Nanobody variants against an acyl-CoA thioester hydrolase

The target was an acyl-CoA thioester hydrolase from Alphaproteobacteria, possibly a single domain of it: MSGLVTFVGVAHPWMCDVMGHMNVRHYAGMFDDASFQLLGHIAGKIPDDGFGWADVRSTTEYKQEVPAGDLLTIRSLVLKVGRSSITFRQMMVGSLDGELRAVNETTTVCFDKLARRSAELEPDMRVRAEKLLADYPAD

The starting nanobody, numbered sequentially along its chain, was: QVQLQESGGGLVQAGGSLRLSCVASGRTFSLDYAVWFRQAPGKERKFVAAIAGDVIDYAESVKGRFTISRDNAKNTVHLQMNSLKPEDTAVYYCHSYDDETDDAYWGKGTQVTVSS

Structure prediction before any mutation:
Amino acid sequence: MSGLVTFVGVAHPWMCDVMGHMNVRHYAGMFDDASFQLLGHIAGKIPDDGFGWADVRSTTEYKQEVPAGDLLTIRSLVLKVGRSSITFRQMMVGSLDGELRAVNETTTVCFDKLARRSAELEPDMRVRAEKLLADYPAD
Amino acid sequence: QVQLQESGGGLVQAGGSLRLSCVASGRTFSLDYAVWFRQAPGKERKFVAAIAGDVIDYAESVKGRFTISRDNAKNTVHLQMNSLKPEDTAVYYCHSYDDETDDAYWGKGTQVTVSS
């Protein structure tokens, strides 16, 4: 199975609305936590005073409702490695059934905080991101 | 126009060796950064080896058997494949990034077949 496991969790009842389904804010929180794990793996470090990531686009598709008590896994993989950017996909699945609950796709840029602009990905970051690259059709 | 061209594939017996080459053509294209992937029939494309500046890395399945290297004078990246096994049978693709256009490029692939 492609991708890095970047989150494992539970849809606790307090995360759910009156219909018994996990609220979208918790999907967003779980995807955000997963992105920190993915980008930490790629960068080999966490952001500091001179280095960080800046999200420039994020899209979430909700495929199935997540009932209270559901067990969740997010798997993350890289779709594209640019000069200063990484586009990645995060797939939230049921941990027991493997069925897709939601998908997030995000483009982020490596950011030089001191110069306040995007920065070229360092070679080691490129290599680690490439190791997570999904199988693309050539078309 | 930038293009990547792989060569050096072929049929070889288990335990043998092959040397793949990836040549980039284009006015500003440099192979300072290149990645080899492979795809076996009916399977996902898998990472094999990468070189980016001074950074080199390998998939665990090929570590110690394959060596990636770069010839900057010829704008060429090589993959030396030793101690080949039947499971190394795949189409091998060269992948790189054009610094001017921010585009990623793939070669058309070269077939490697390892017979037992």

All structures and binding effects described here were predicted by computation, and none was measured.

The first variant, p.His95Tyr + p.Tyr97Val, had much weaker predicted binding than the starting design, which remained the template. In the binder's CDR3, His95 had hydrogen-bonded to target Glu130 and Tyr97 had rested against target Arg83. The variant could not be placed reliably on the target. Tyrosine may have been too long for the histidine's site, or valine too short to reach Arg83.

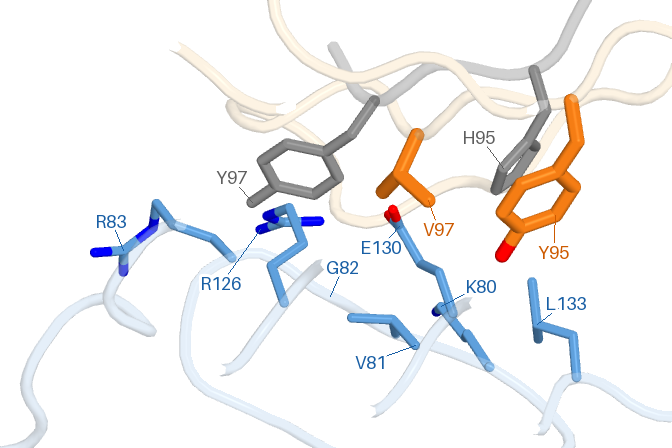
The p.Tyr97Val and p.His95Tyr changes near target Arg83, Arg126 and Glu130, with old side chains gray, new ones orange and target residues blue. Here and below, any dashes link polar atoms that lie close in one sampled model; a bond that most other predictions lack is treated as absent in the text.

With p.Tyr97Glu alone, predicted affinity fell. Glutamate might have paired with target Arg83, but no dependable binding mode emerged. This suggested that a broad ring lying against the arginine was more useful here than an opposite charge.

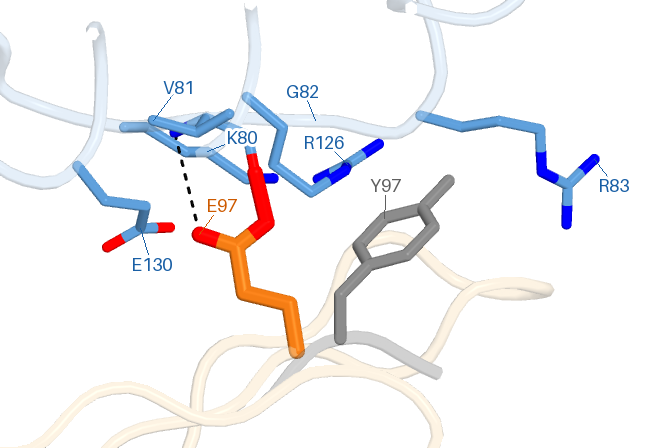
The p.Tyr97Glu change beside target Gly82, Arg83 and Arg126.

Predicted binding was much weaker for p.Val35Gln + p.Ala50Tyr + p.Val55Leu. All three original side chains had met one target helix: Val35 in CDR1 touched Glu130, while in CDR2 Ala50 touched Val127 and Val55 covered Pro123, Asp124 and Val127. Each replacement was larger, so crowding was plausible, although the variant's position was too uncertain to show it.

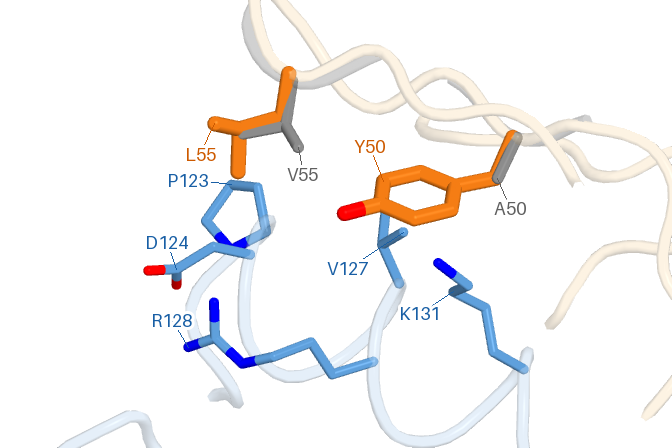
The p.Val55Leu and p.Ala50Tyr changes, overlaid on the template's pose, near target Pro123, Asp124 and Val127.

The variant p.Ala52Tyr + p.Tyr97Trp + p.Asp102Tyr left predicted affinity about the same and was not kept. Binder Tyr52 added target Arg126 to the alanine's contact with Pro123, and Trp97 lay against Arg126 instead of Arg83. In CDR3, Tyr102 gave up the aspartate's hydrogen bond to the target Arg83 backbone, but bonded to Glu120 and touched Gly82, Arg83 and Arg126. Binder Tyr33 lost its contact with Arg126, so the new rings may have redistributed packing more than improved it.

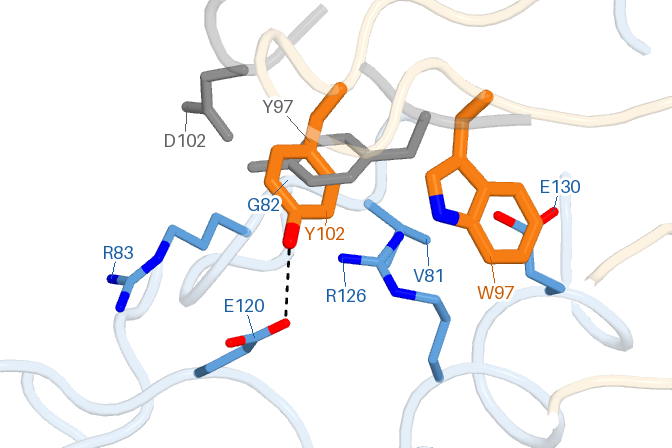
The p.Asp102Tyr and p.Tyr97Trp changes around target Arg83, Glu120 and Arg126.

Predicted affinity rose with p.Ala52Asn + p.Asp103Glu, which became the template. Asn52 still touched target Pro123 and added a hydrogen bond to its backbone, a natural role for a short amide next to a carbonyl. Position 103 in CDR3 had no lasting target contact in either form, and binder Val35 lost its packing against target Glu130. The new bond was the likelier source of the gain, though this pair did not isolate it.

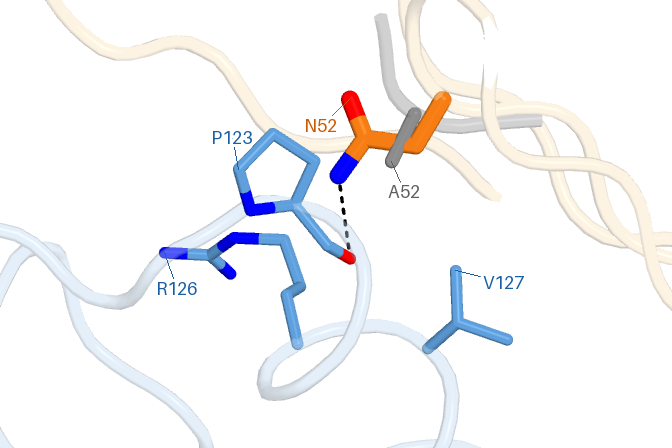
The p.Ala52Asn change beside target Pro123, Arg126 and Val127.

For p.Asn52Leu + p.His95Gln + p.Tyr97Phe, predicted binding was far weaker, and the model settled on no trustworthy complex. In the template, Asn52 had bonded to target Pro123, His95 to Glu130, and Tyr97 to the Arg83 backbone while covering Gly82, Arg83 and Arg126. Leucine and phenylalanine have no side-chain donors, and glutamine has a different geometry from histidine, so all three bonds were put at risk together.

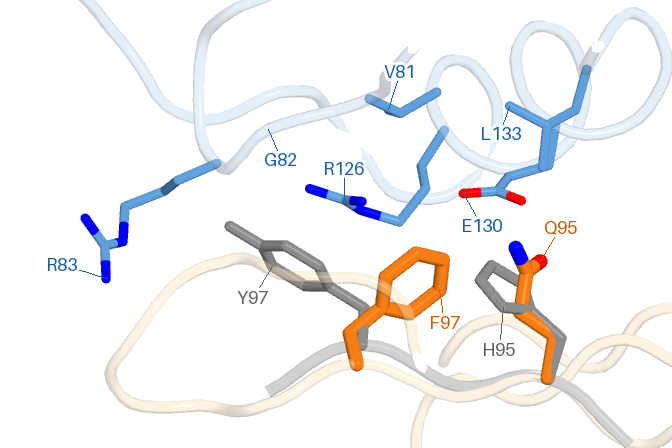
The p.Tyr97Phe and p.His95Gln changes, overlaid on the template's pose, near target Arg83, Arg126 and Glu130.

The pair p.Ala50Asn + p.Asn52Ser lowered predicted affinity sharply and left the binding mode unresolved. Asparagine brought a larger, polar group to where Ala50 had met the nonpolar target Val127. Serine may also have been too short to reproduce the bond from Asn52 to the target Pro123 backbone.

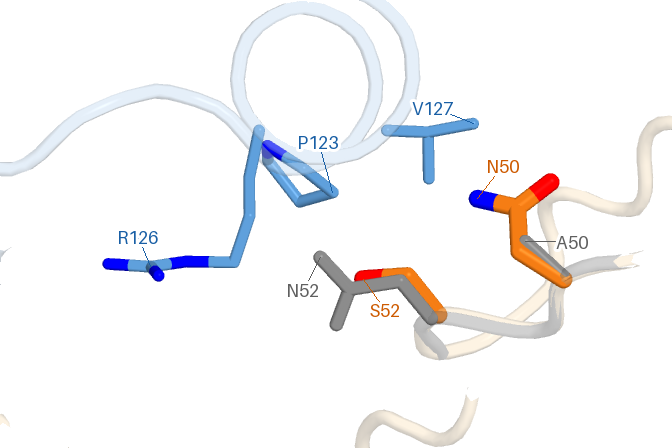
The p.Asn52Ser and p.Ala50Asn changes, overlaid on the template's pose, near target Pro123, Arg126 and Val127.

With p.Asn52Leu + p.Tyr58Phe + p.Asp102Ile, predicted binding was much weaker. Tyr58 in CDR2 had only grazed target Lys131, whereas Asn52 and Asp102 had bonded to the target backbone at Pro123 and Arg83. Replacing those two polar groups with hydrocarbon seemed the likelier cause, but there was no reliable structure to confirm it.

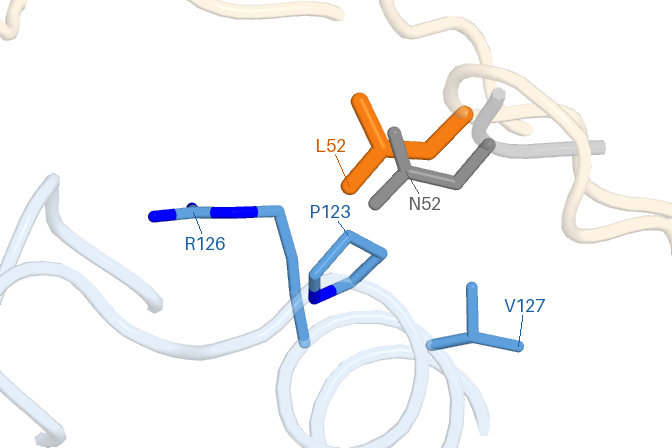
The p.Asn52Leu change near target Pro123, Arg126 and Val127.

Predicted affinity was lower for p.Tyr97Phe + p.Asp102Thr. Phe97 kept the packing against target Gly82, Arg83 and Arg126, while Thr102 only brushed Lys80 and Arg83. Both positions lost their hydrogen bonds to the Arg83 backbone, which probably loosened CDR3's hold on that loop. Elsewhere, binder Val35 regained contact with target Glu130, but binder Glu44 came near target Asp135, a potentially repulsive pairing.

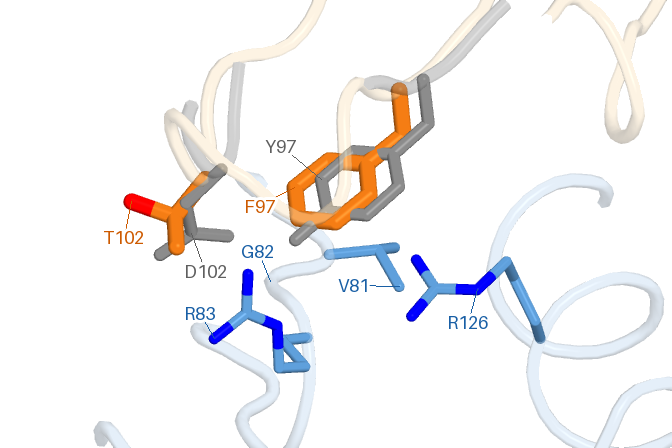
The p.Tyr97Phe and p.Asp102Thr changes beside target Gly82, Arg83 and Arg126.

The single change p.Tyr33Phe gave stronger predicted binding and was carried into the template. The CDR1 ring still lay against target Arg126 and Glu130, but the hydroxyl's bond to Glu130 was gone. The contacts did not explain the gain. Possibly that bond had not repaid the cost of taking the hydroxyl out of water, with binder His95 already serving as a partner for Glu130.

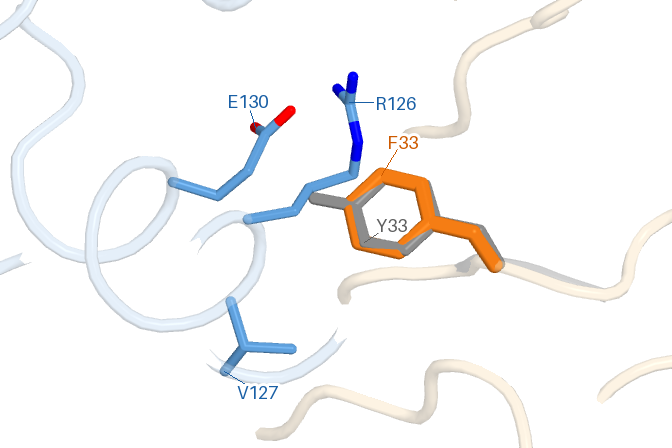
The p.Tyr33Phe change beside target Arg126, Val127 and Glu130.

Predicted affinity fell steeply with the reversion p.Asn52Ala. Alanine still touched target Pro123 but could not bond to its backbone. The effect extended to CDR3, where Tyr97 picked up target Val81 but lost its packing against Arg83 and Arg126 and its bond to the Arg83 backbone. This variant isolated the value of Asn52 and suggested that it helped set the orientation of the whole nanobody.

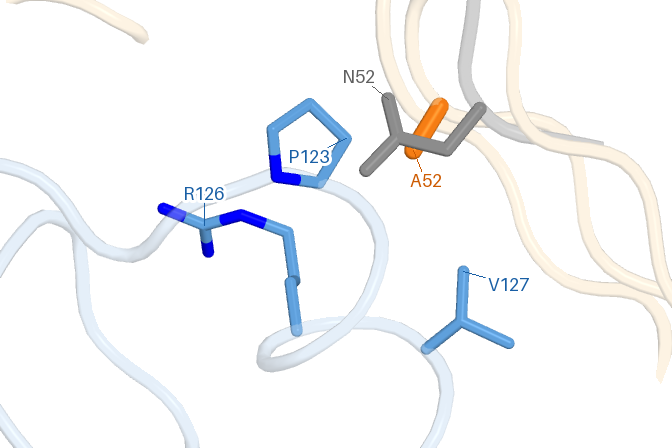
The p.Asn52Ala change beside target Pro123, Arg126 and Val127.

The variant p.Val35Ile + p.Asp98Ser + p.Asp99Ser had higher predicted affinity and became the template. Val35 had scarcely reached target Glu130, whereas the longer Ile35 packed against both Glu130 and Lys131. In CDR3, Ser99 kept a main-chain hydrogen bond to target Arg83 while removing a negative charge near target Glu120, and position 98 made no persistent contact before or after. Binder Phe33 also gained target Val127, and binder Trp106 gained target Pro137. Fuller packing and reduced repulsion could both have contributed.

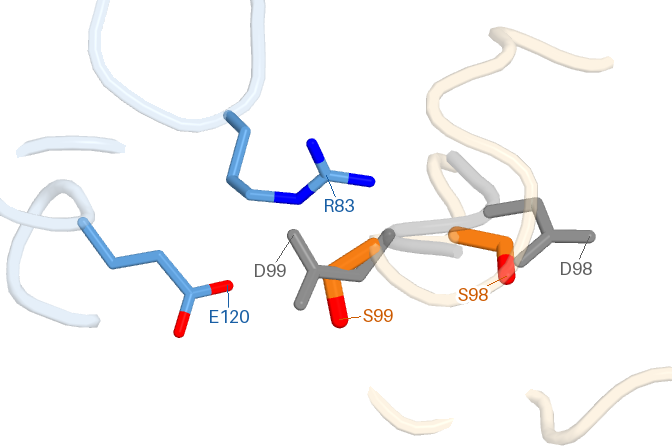
The p.Asp99Ser and p.Asp98Ser changes near target Arg83 and Glu120.

On its own, p.Tyr97Phe left predicted binding essentially unchanged, and the template kept its tyrosine. The ring still covered target Gly82, Arg83 and Arg126 but lost the bond to the Arg83 backbone, while binder Ser99 gained one to target Glu120. The hydroxyl appeared dispensable in this setting, perhaps because the new bond compensated.

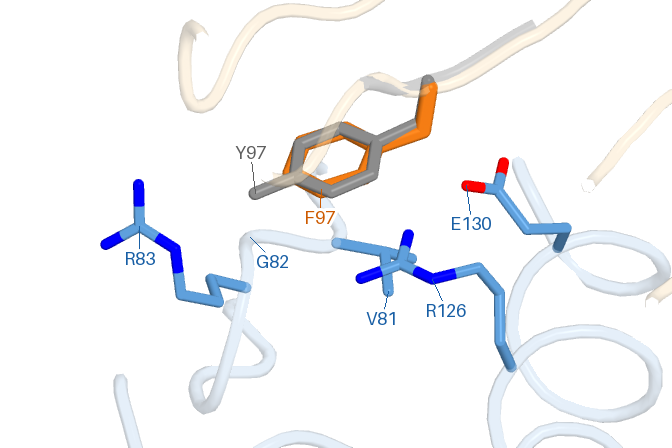
The p.Tyr97Phe change beside target Gly82, Arg83 and Arg126.

Predicted affinity held about level with p.Thr28Ser + p.Phe33Ser + p.Ala34Val, and these CDR1 changes were not adopted. Positions 28 and 34 had no stable target contacts. Ser33 still touched target Arg126 and exchanged the ring's packing against Val127 and Glu130 for a hydrogen bond to Glu130. Binder His95 went from bonding with Glu130 to packing against it, and Val55 gained target Val127, while Ile35 lost target Lys131 and Tyr97 its packing against target Arg83. These exchanges apparently balanced, so a ring at 33 was not the only workable option.

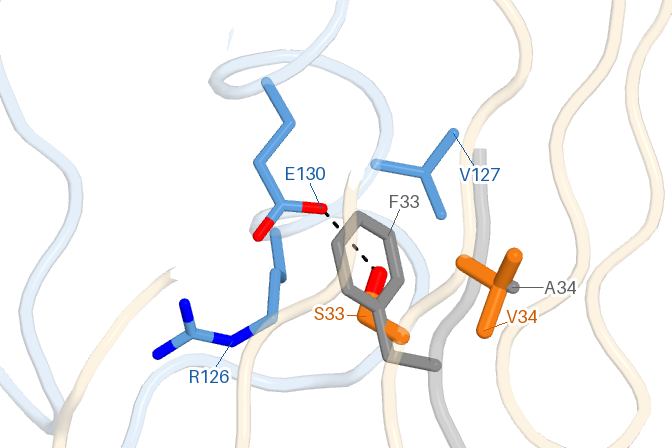
The p.Phe33Ser and p.Ala34Val changes near target Arg126, Val127 and Glu130.

The change p.Asp102Asn made no clear difference to predicted binding and was not retained. Asparagine stayed against target Arg83 without the aspartate's bond to its backbone. Neither that bond nor the charge seemed essential here. The earlier decline with p.Tyr97Phe + p.Asp102Thr may therefore have reflected the loss of both bonds together, a poor fit for threonine, or the different template.

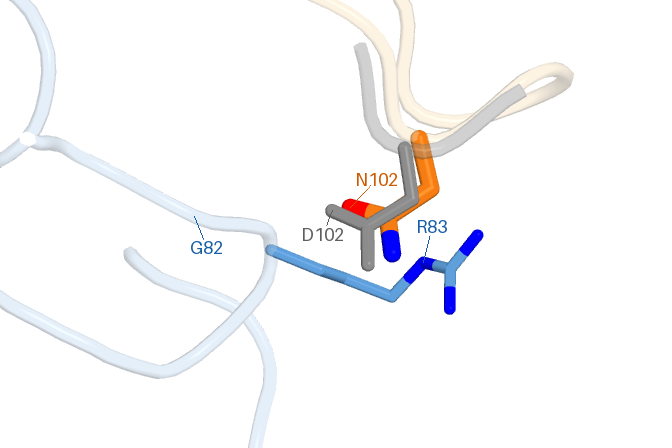
The p.Asp102Asn change beside target Gly82 and Arg83.

Predicted binding was far weaker for p.Phe33Leu + p.Ile35Leu + p.Asp57Tyr, which yielded no credible placement on the target. Phe33 and Ile35 had together covered target Arg126, Val127, Glu130 and Lys131, and Asp57 in CDR2 had formed a salt bridge with Lys131. The leucines kept the nonpolar character but altered the shape, and tyrosine removed the charge. Any of these could have been responsible.

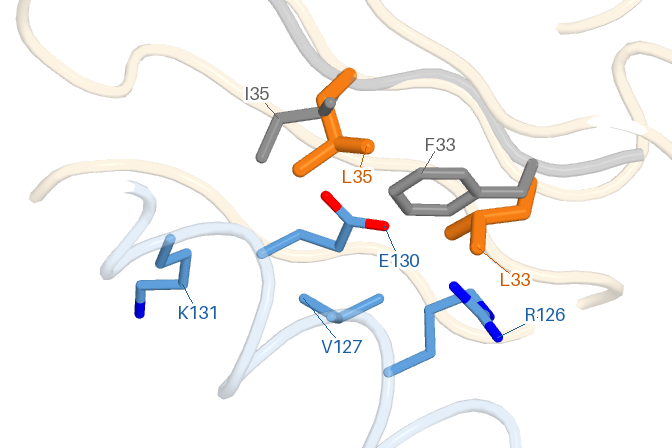
The p.Phe33Leu and p.Ile35Leu changes, overlaid on the template's pose, near target Arg126, Val127, Glu130 and Lys131.

The best design carried p.Tyr33Phe + p.Val35Ile + p.Ala52Asn + p.Asp98Ser + p.Asp99Ser + p.Asp103Glu. Its predicted binding was much stronger than that of the starting nanobody, and its interface was modelled with confidence.

Its sequence was: QVQLQESGGGLVQAGGSLRLSCVASGRTFSLDFAIWFRQAPGKERKFVAAINGDVIDYAESVKGRFTISRDNAKNTVHLQMNSLKPEDTAVYYCHSYSSETDEAYWGKGTQVTVSS

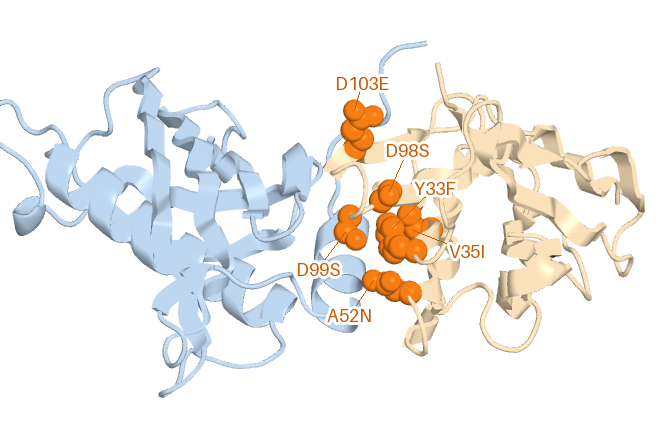
The whole final complex, with the target pale blue, the binder pale orange and side chains that differ from the start as orange spheres.

The predictions favored a binder that closely fitted the target helix from Pro123 to Lys131. The best-supported choices were Asn52, bonding to the target Pro123 backbone, and phenylalanine over tyrosine at 33. Around them sat the nonpolar Ile35 against target Glu130 and Lys131, the compact Ala50 and Val55 against Val127 and Pro123 respectively, His95 bonding to Glu130, and Asp57 pairing with Lys131. Support for these was less direct, as they were only changed in combination.

At the target's Arg83 loop, the predictions favored an aromatic ring at binder position 97, at least one side-chain hydrogen bond to the target backbone or Glu120, and probably an uncharged residue at 99. The framework residues Arg45, Phe47, Tyr93 and Trp106, never varied, covered target Lys131, Leu133, Tyr136 and Pro137 between them. The clearest things to avoid were alanine in place of Asn52 and glutamate at 97. Variants that enlarged position 50, replaced His95 or Asp57, or put leucine or serine at 52 also had much lower predicted affinity, though always alongside other changes.